The target is the Na+-translocating membrane potential-generating system MpsC domain-containing protein from the Terrabacteria group.

Target sequence: MKISIPTRGQRERELSQRIQGLYSNQLGHRPAKVICQLFDDSLAIVMEDSITPAEQLLVEQGQEDLAEQVRSGLDDAIEPNLKKLIEEVLEVKVLDLMGDATLKTGRSGIVVVLSQTPEVRNPDAIPKAKPKPSNGKNGNHSSSD

Starting minibinder: MSELEKIYEEYVDKIPEAKSLKELNRNYVEMYRALRKVAGDDPEKIAEARRLLKKMLRKMLDKAAEFMEEEEQ

Here is the predicted structure of the unmutated complex.
């Protein structure tokens, strides 16, 4: 059995599942929904119901500024593991990561800038019969090492 | 108005006007790259660019909700 390169959708679903688990494990609160969208060398992550009960209690008590500080600290604390997870799944480096949350809605979002476009299988480019599998230029390019 | 703020203002409507998560992501990353190009290695400009990027991310989240509720119904 040959293991093929995942499609974009397969990588996005694996990310969503693994990110949901990461937040559950580290913050003790599982987001209700995680959507990941890959585009070129970037990744967008949107999560619903991602705010912890403690943060939600602070908001309900009128302490939005403190809740924002807690969210910022939690985001900073989880960021190294999130970066590592993304790099493991996508097999590229994370160059930058921008995250924030809207406490009133419980929605959070993260945009990730990647070192290069992750390798994905393109189902639209899967040929039924292709006589030329490679470009001669790439196949004959010589490098100093 | 600083050069960074001019770039932010160019994108202030593009991100909320996107019609998909893909367009939101694309427009946000375009703004990111434009801001980074202007900021270069200047720590004060880098900090301002990050502030503008987080500000715009809140707008992206508001718009993204419309696409998270999209179904085939």
């Amino acid at each position: 059995m040959k293991i093929s390169i995942p499609t974009r959708g397969q990588r996005e679903r694996e990310l969503s599942q693994r990110i949901q688990g990461l937040y559950s494990n580290q913050l003790g609160h599982r987001p209700a929904k995680v959507i990941c969208q890959l585009f070129d060398d970037s990744l967008a992550i949107v999560m619903e119901d991602s705010i912890t009960p403690a943060e939600q209690l602070l908001v309900e008590q009128g302490q939005e500024d403190l809740a924002e500080q807690v969210r910022s600290g939690l985001d900073d604390a989880i960021e190294p593991n999130l970066k590592k997870l993304i790099e493991e799944v996508l097999e590229v480096k994370v160059l930058d990561l921008m995250g924030d949350a809207t406490l009133k809605t419980g929605r959070s979002g993260i945009v990730v800038v990647l070192s290069q476009t992750p390798e994905v299988r393109n189902p639209d480019a899967i040929p039924k019969a292709k006589p030329k599998p490679s470009n001669g230029k790439n196949g004959n390019h010589s490098s100093s090492d | 108005m600083s050069e960074l703020e001019k770039i932010y203002e160019e994108y202030v409507d593009k991100i909320p006007e996107a019609k998909s998560l893909k367009e939101l992501n694309r427009n946000y990353v375009e703004m990111y790259r434009a801001l980074r190009k202007v900021a270069g290695d200047d720590p004060e400009k880098i900090a301002e660019a990050r502030r503008l990027l987080k500000k715009m991310l809140r707008k992206m989240l508001d718009k993204a909700a419309e696409f998270m509720e999209e179904e085939e119904q």

Every structure and every effect on binding described here comes from computation, not experiment.

If you tried p.Arg50Ala in the binder, what would you expect for binding? A large predicted decline. Arg50, on the binder's third helix, forms a salt bridge with the target's Asp96 and packs against its Met98. Alanine has neither the charge nor the reach, and keeps no stable contact. The binder's Arg58 also loses a hydrogen bond to the backbone of target Ala101. The starting design remains the current lead.

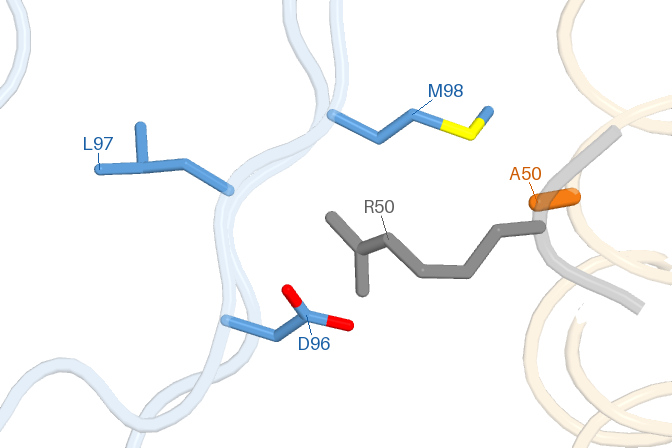
The p.Arg50Ala swap beside target Asp96, Leu97 and Met98, with the old side chain in gray, the new one in orange and target residues in blue. Here and below, any dashes link polar atoms that lie close in one sampled model; the text counts only contacts that most of the models share.

Which binds more strongly, the current lead or a design with p.Arg33Leu, p.Lys54Asn and p.Ala65Leu? The lead, by a wide predicted margin. In the lead, binder Arg33 pairs with target Asp41, binder Lys54 hydrogen-bonds to the backbone of target Gly99, and binder Ala65 grazes target Arg107. The variant has no reliable modelled placement, so its contacts are unknown. Leucine cannot make a salt bridge, but the blame cannot be assigned to any one swap.

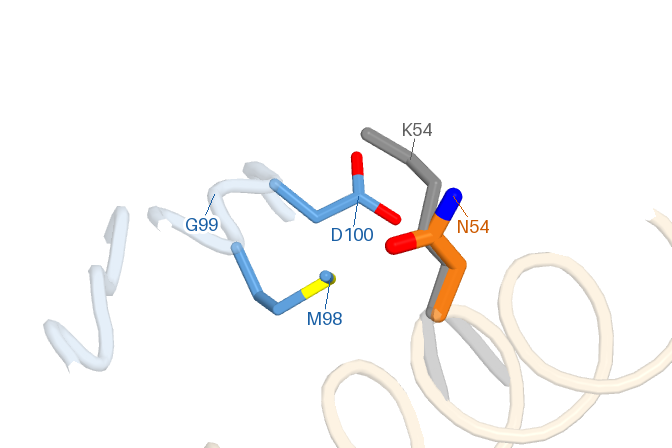
The p.Lys54Asn swap near target Met98, Gly99 and Asp100, with the variant laid onto the earlier design's pose.

How does a p.Ala65Gly design bind compared with the current lead? More tightly, the prediction says. Both residues, on the binder's third helix, only brush the target's Arg107. Elsewhere, binder Tyr28 loses its packing on target Met98, and binder Lys22 comes near the like-charged target Arg8. These contacts do not explain the gain, and glycine usually makes a helix less stable. Still, this design becomes the current lead.

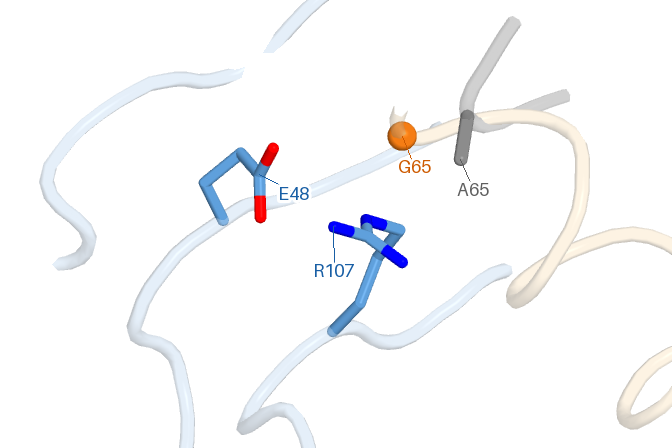
The p.Ala65Gly swap with target Glu48 and Arg107.

Does combining p.Asn25Ile, p.Arg36Asn and p.Lys54Tyr improve binding? No, predicted binding gets much worse. At binder position 25, isoleucine keeps the packing on target Phe39 and Ala44 but cannot make asparagine's hydrogen bond to Gln37. Binder Arg36 had a salt bridge with target Asp96 and packed on Val113, and asparagine holds neither. Binder position 54 shifts from target Asp100 to Met98. The lost polar pairings are a plausible cause, though no swap is tested alone. The lead is unchanged.

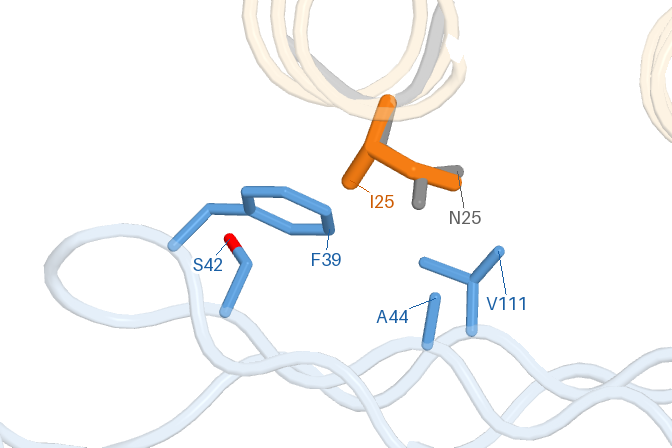
The p.Asn25Ile swap with target Phe39, Ser42, Ala44 and Val111, with the old binder laid onto the new pose.

Is binding lower or higher after p.Met68Ala? Lower, by prediction. Met68, near the end of the binder's third helix, lies across the target's Lys33, Ile35, Val46 and Glu48, and its backbone hydrogen-bonds to that lysine. Alanine only skims target Glu48 and Arg107. A new salt bridge from binder Glu71 to target Lys33 apparently cannot make up for the uncovered patch, so Met68 stays for now.

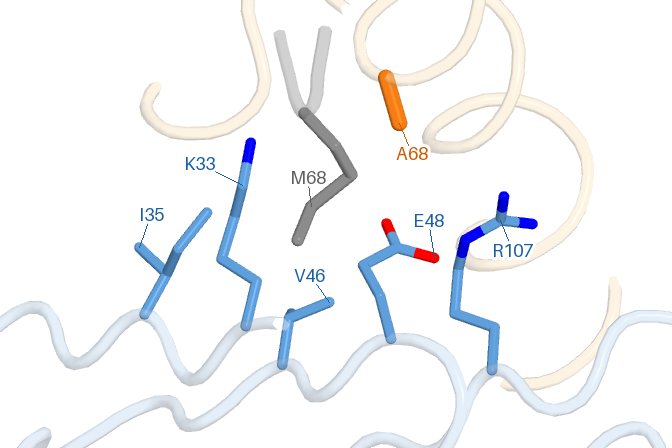
The p.Met68Ala swap with target Lys33, Ile35, Val46, Glu48 and Arg107.

Suppose you can only afford designs that improve binding: does p.Val29Ile qualify? It does; predicted binding goes up. On the binder's second helix, both side chains pack against the target's Phe39 and Ser42. Isoleucine's extra carbon may fit a little more snugly here. Binder Leu21 also gains packing on target Gln37, and binder Lys22 moves away from target Arg8, so the benefit could be indirect. Ile29 joins Gly65 in the current lead.

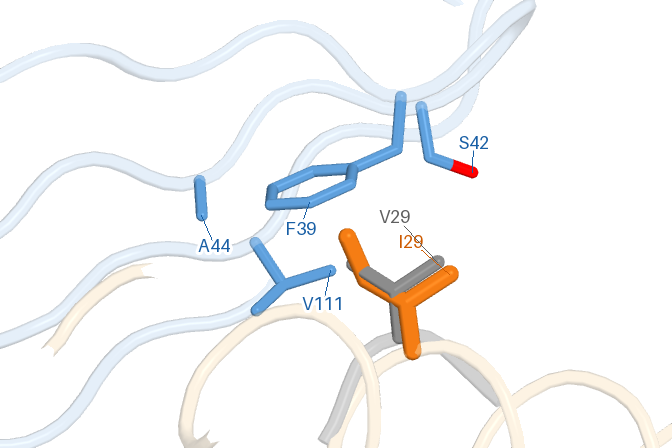
The p.Val29Ile swap with target Phe39, Ser42, Ala44 and Val111.

What would you anticipate from p.Tyr28Leu, p.Leu57Ile and p.Met68Ile together? A predicted improvement. Binder Leu28 keeps tyrosine's contact with target Val111. Binder Ile57 stays on target Asp100 and Gly109 but leaves Gly99. Binder Ile68 packs on target Lys33, Ile35 and Glu48, giving up Val46 and the backbone hydrogen bond.

Nearby, the binder's Tyr32, Leu53 and Leu61 gain packing on the target's Met98, Val111 and Ala101, respectively, while binder Tyr32 and Lys54 lose hydrogen bonds and Leu61 leaves target Gly109. Better nonpolar packing overall may outweigh those losses, but the credit belongs to the set. All three swaps enter the current lead.

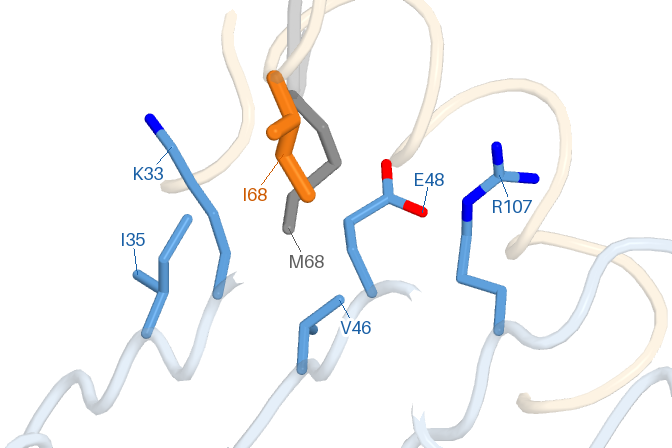
The p.Met68Ile swap with target Lys33, Ile35, Val46, Glu48 and Arg107.

Rank p.Glu72Leu against the current lead: which binds more strongly? Neither; the predictions look equivalent. Glu72, at the tip of the binder's third helix, packs on the target's Lys33 and forms a salt bridge with it. Leucine keeps only the packing. A charge pair at the rim is probably exposed to water, which would limit its worth. The lead keeps Glu72.

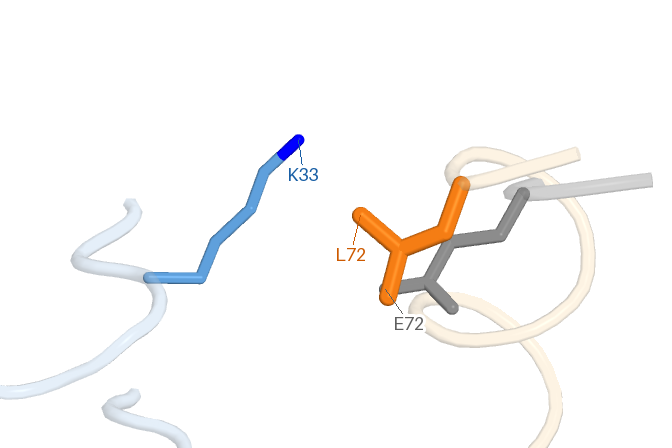
The p.Glu72Leu swap beside target Lys33.

How does the binder fare with p.Ile68Val? It is predicted to bind about as well as the current lead. Valine is one carbon smaller but still reaches the target's Lys33, Ile35 and Glu48. Given the earlier decline with alanine, this position seems to need enough bulk to cover the patch, and valine supplies it. With nothing gained, Ile68 stays.

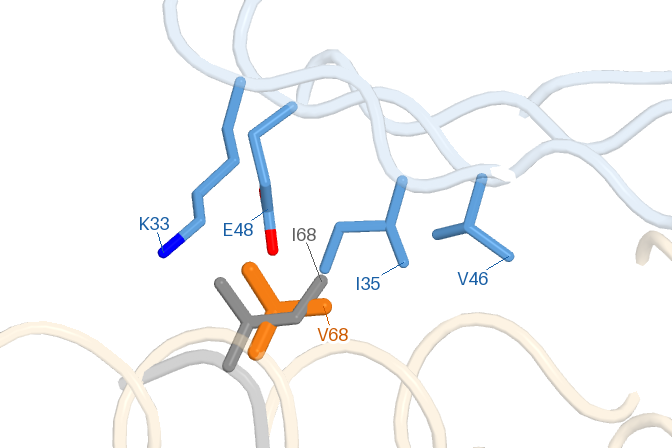
The p.Ile68Val swap with target Lys33, Ile35, Val46 and Glu48.

Does p.Lys22Arg improve binding? No, it is roughly neutral in the prediction. On the binder's second helix, arginine packs on the target's Gln37 and Phe39 just as lysine does. It adds a salt bridge with target Glu12 but also sits close to the positive target Arg8, and the attraction and repulsion may cancel. The lead keeps Lys22.

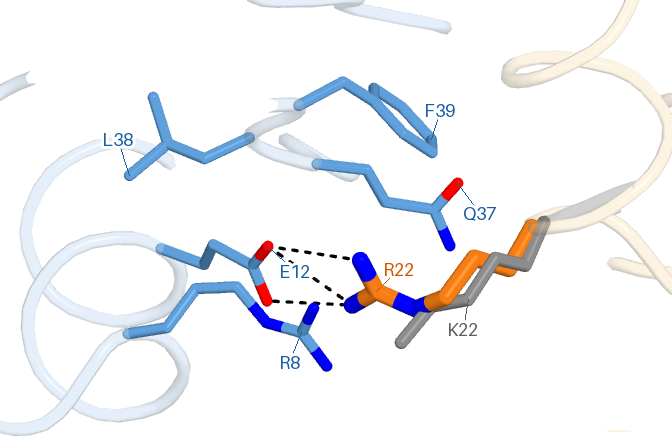
The p.Lys22Arg swap with target Arg8, Glu12, Gln37 and Phe39.

Does binding rise or fall with p.Lys54Glu? Neither; it is computed to be essentially the same. In the current lead, binder Lys54 only grazes the target's Met98, Gly99 and Asp100, and glutamate does likewise. Binder Lys22 also slips off target Gln37. Reversing a charge near an aspartate might seem costly, but this side chain is probably too loosely engaged to matter. The swap is not kept.

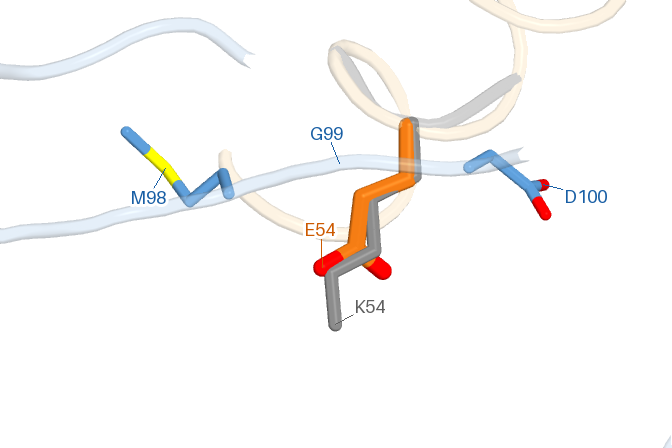
The p.Lys54Glu swap with target Met98, Gly99 and Asp100.

If only gains are worth paying for, does p.Ile29Val make the cut? It doesn't; predicted binding is flat. Valine still packs on the target's Phe39 and Ser42. Binder Tyr32 trades packing on target Met98 for a hydrogen bond to Asp96, and binder Lys54 settles against target Asp100. This reverses a swap that helped earlier, so isoleucine's advantage seems to depend on its neighbors, or was never very robust. Ile29 remains.

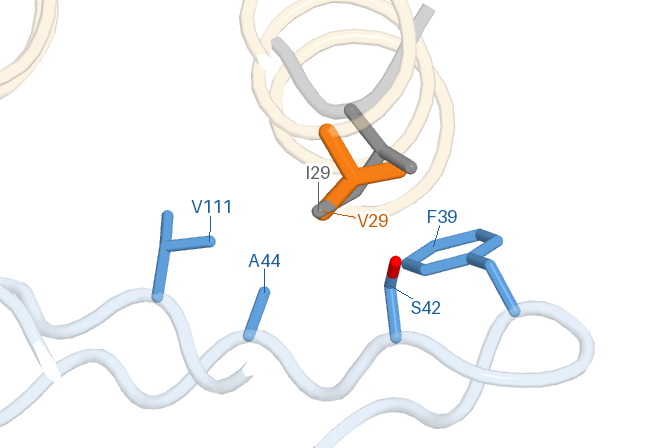
The p.Ile29Val swap with target Phe39, Ser42, Ala44 and Val111.

What would you expect from p.Leu21Ile, p.Ile29Ser and p.Arg33Asn in one design? A steep predicted decline. Binder Ile21 keeps leucine's contact with target Ile35, while Ser29 holds target Phe39 but loses Ser42. Binder Arg33 had a salt bridge with the target's loop residue Asp41, plus hydrogen bonds to Ser42 and the Phe39 backbone. The shorter, neutral asparagine merely brushes that serine.

Farther off, binder Asp62 loses its salt bridge with target Arg107, and binder Ile68 leaves target Ile35; a few new contacts around target Asp96, Asp100 and Val113 do not compensate. Losing Arg33's network is a likely contributor, though it is not isolated here. The lead stands.

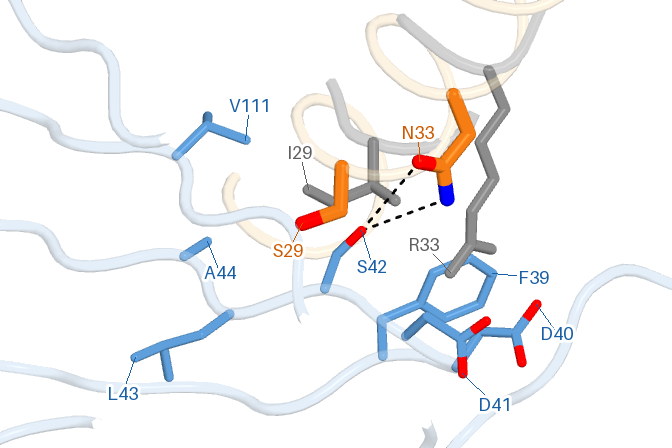
The p.Ile29Ser and p.Arg33Asn swaps with target Phe39, Asp41, Ser42 and their neighbors.

Which binds more strongly, a p.Ile68Thr design or the current lead? They look equivalent in the prediction. Threonine packs on the target's Ile35 and Glu48, hydrogen-bonds to that glutamate, and regains the backbone hydrogen bond to target Lys33. Binder Asp62 loses its pairing with target Arg107. Threonine is shaped like valine, and its hydroxyl seems acceptable on this partly polar patch. The lead keeps Ile68.

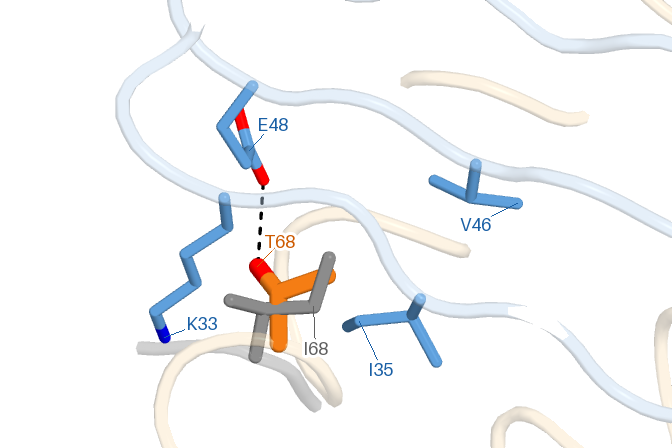
The p.Ile68Thr swap with target Lys33, Ile35, Val46 and Glu48.

How does p.Lys22Tyr compare with the current lead? Its modelled binding is about the same. The ring packs on the target's Gln37 and Phe39, as lysine's carbon chain does. Since lysine, arginine and tyrosine all perform alike, binder position 22 seems to supply packing surface, with charge mattering little. Lys22 stays.

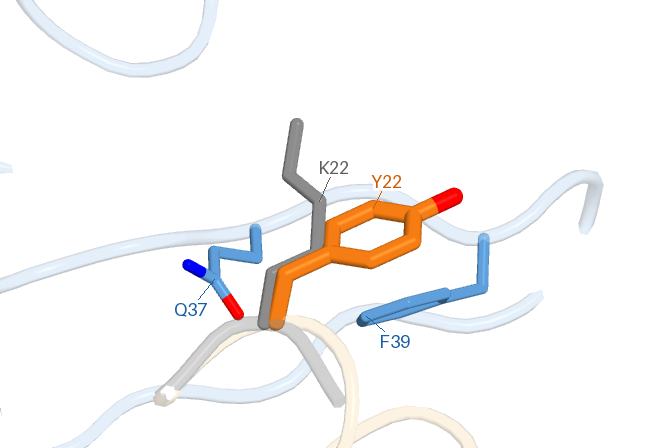
The p.Lys22Tyr swap with target Gln37 and Phe39.

Does p.Ile29Thr strengthen binding? No, the predicted effect is roughly neutral. Threonine keeps contact with the target's Ser42 but loses Phe39, and binder Arg33 loses its hydrogen bond to that phenylalanine's backbone. Other contacts reshuffle, with binder Tyr32 hydrogen-bonding to target Asp96 and binder Arg36 packing on target Val113, which may offset the losses. The lead keeps Ile29.

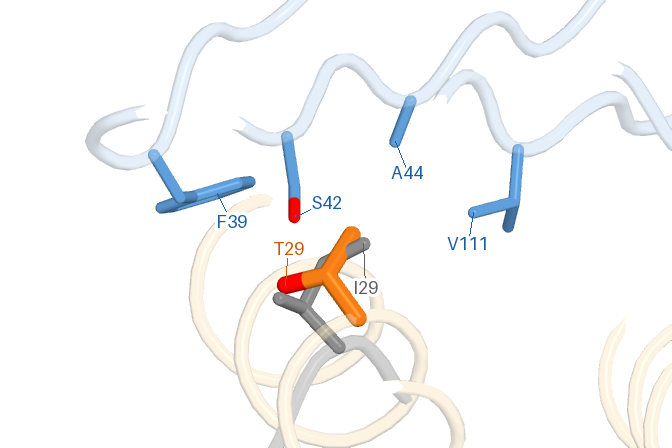
The p.Ile29Thr swap with target Phe39, Ser42, Ala44 and Val111.

Is binding lower or higher after p.Ala64Trp? It is predicted to be lower. Ala64, on the binder's third helix, hardly reaches the target's Val46, whereas tryptophan packs on Val46, Arg107 and Gly109. But binder Asp62 loses its salt bridge with target Arg107, and binder Leu61 replaces Arg58 against target Thr102. The bulky ring probably disturbs the surrounding fit by more than its new contacts repay. Ala64 stays.

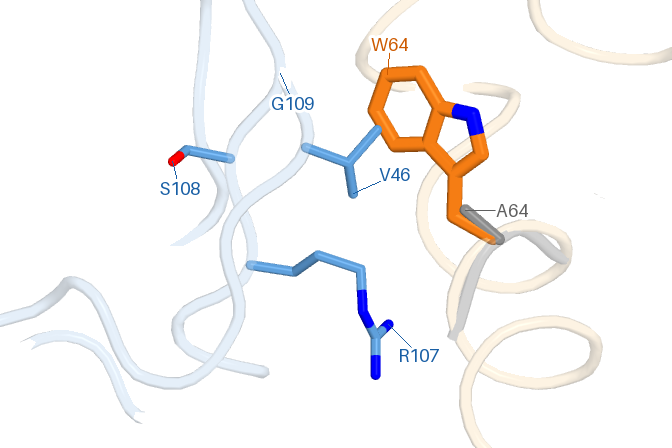
The p.Ala64Trp swap with target Val46, Arg107, Ser108 and Gly109.

The best design overall carries p.Tyr28Leu, p.Val29Ile, p.Leu57Ile, p.Ala65Gly and p.Met68Ile. It is predicted to bind far better than the starting design, with a confidently modelled interface.

Final sequence: MSELEKIYEEYVDKIPEAKSLKELNRNLIEMYRALRKVAGDDPEKIAEARRLLKKMIRKMLDKAGEFIEEEEQ

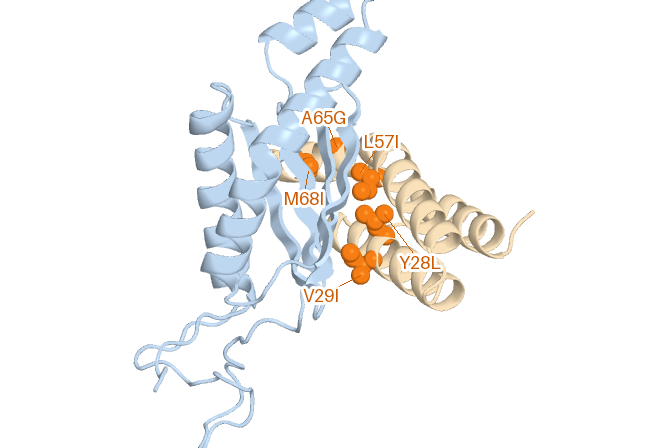
The whole final complex, with the target in pale blue, the binder in pale orange and the side chains that differ from the start as orange spheres.

The predictions favor two binder helices laid across the target's strands, with nonpolar packing in the middle and polar anchors around it. Binder Leu28, Tyr32, Leu53, Ile57 and Leu61 cover the area around target Met98, Ala101, Gly109, Val111 and Val113, while binder Leu21 rests on target Ile35.

The best-supported anchor is binder Arg50, a long, positive side chain facing target Asp96. Binder Arg33, facing target Asp41, and Asn25, hydrogen-bonded to target Gln37, also look worth keeping, though they were only changed alongside other residues. Binder Arg58 pairs with target Glu68 and Asp100 but was never swapped.

Binder positions 29 and 68 accept isoleucine, valine or threonine, and positions 64 and 65 do best small, with alanine and glycine respectively. Positions 22, 54 and 72 tolerate quite different chemistry in single swaps, without a predicted gain. The predictions argue against stripping away the polar anchors, shrinking position 68 to alanine, or forcing a large ring into position 64.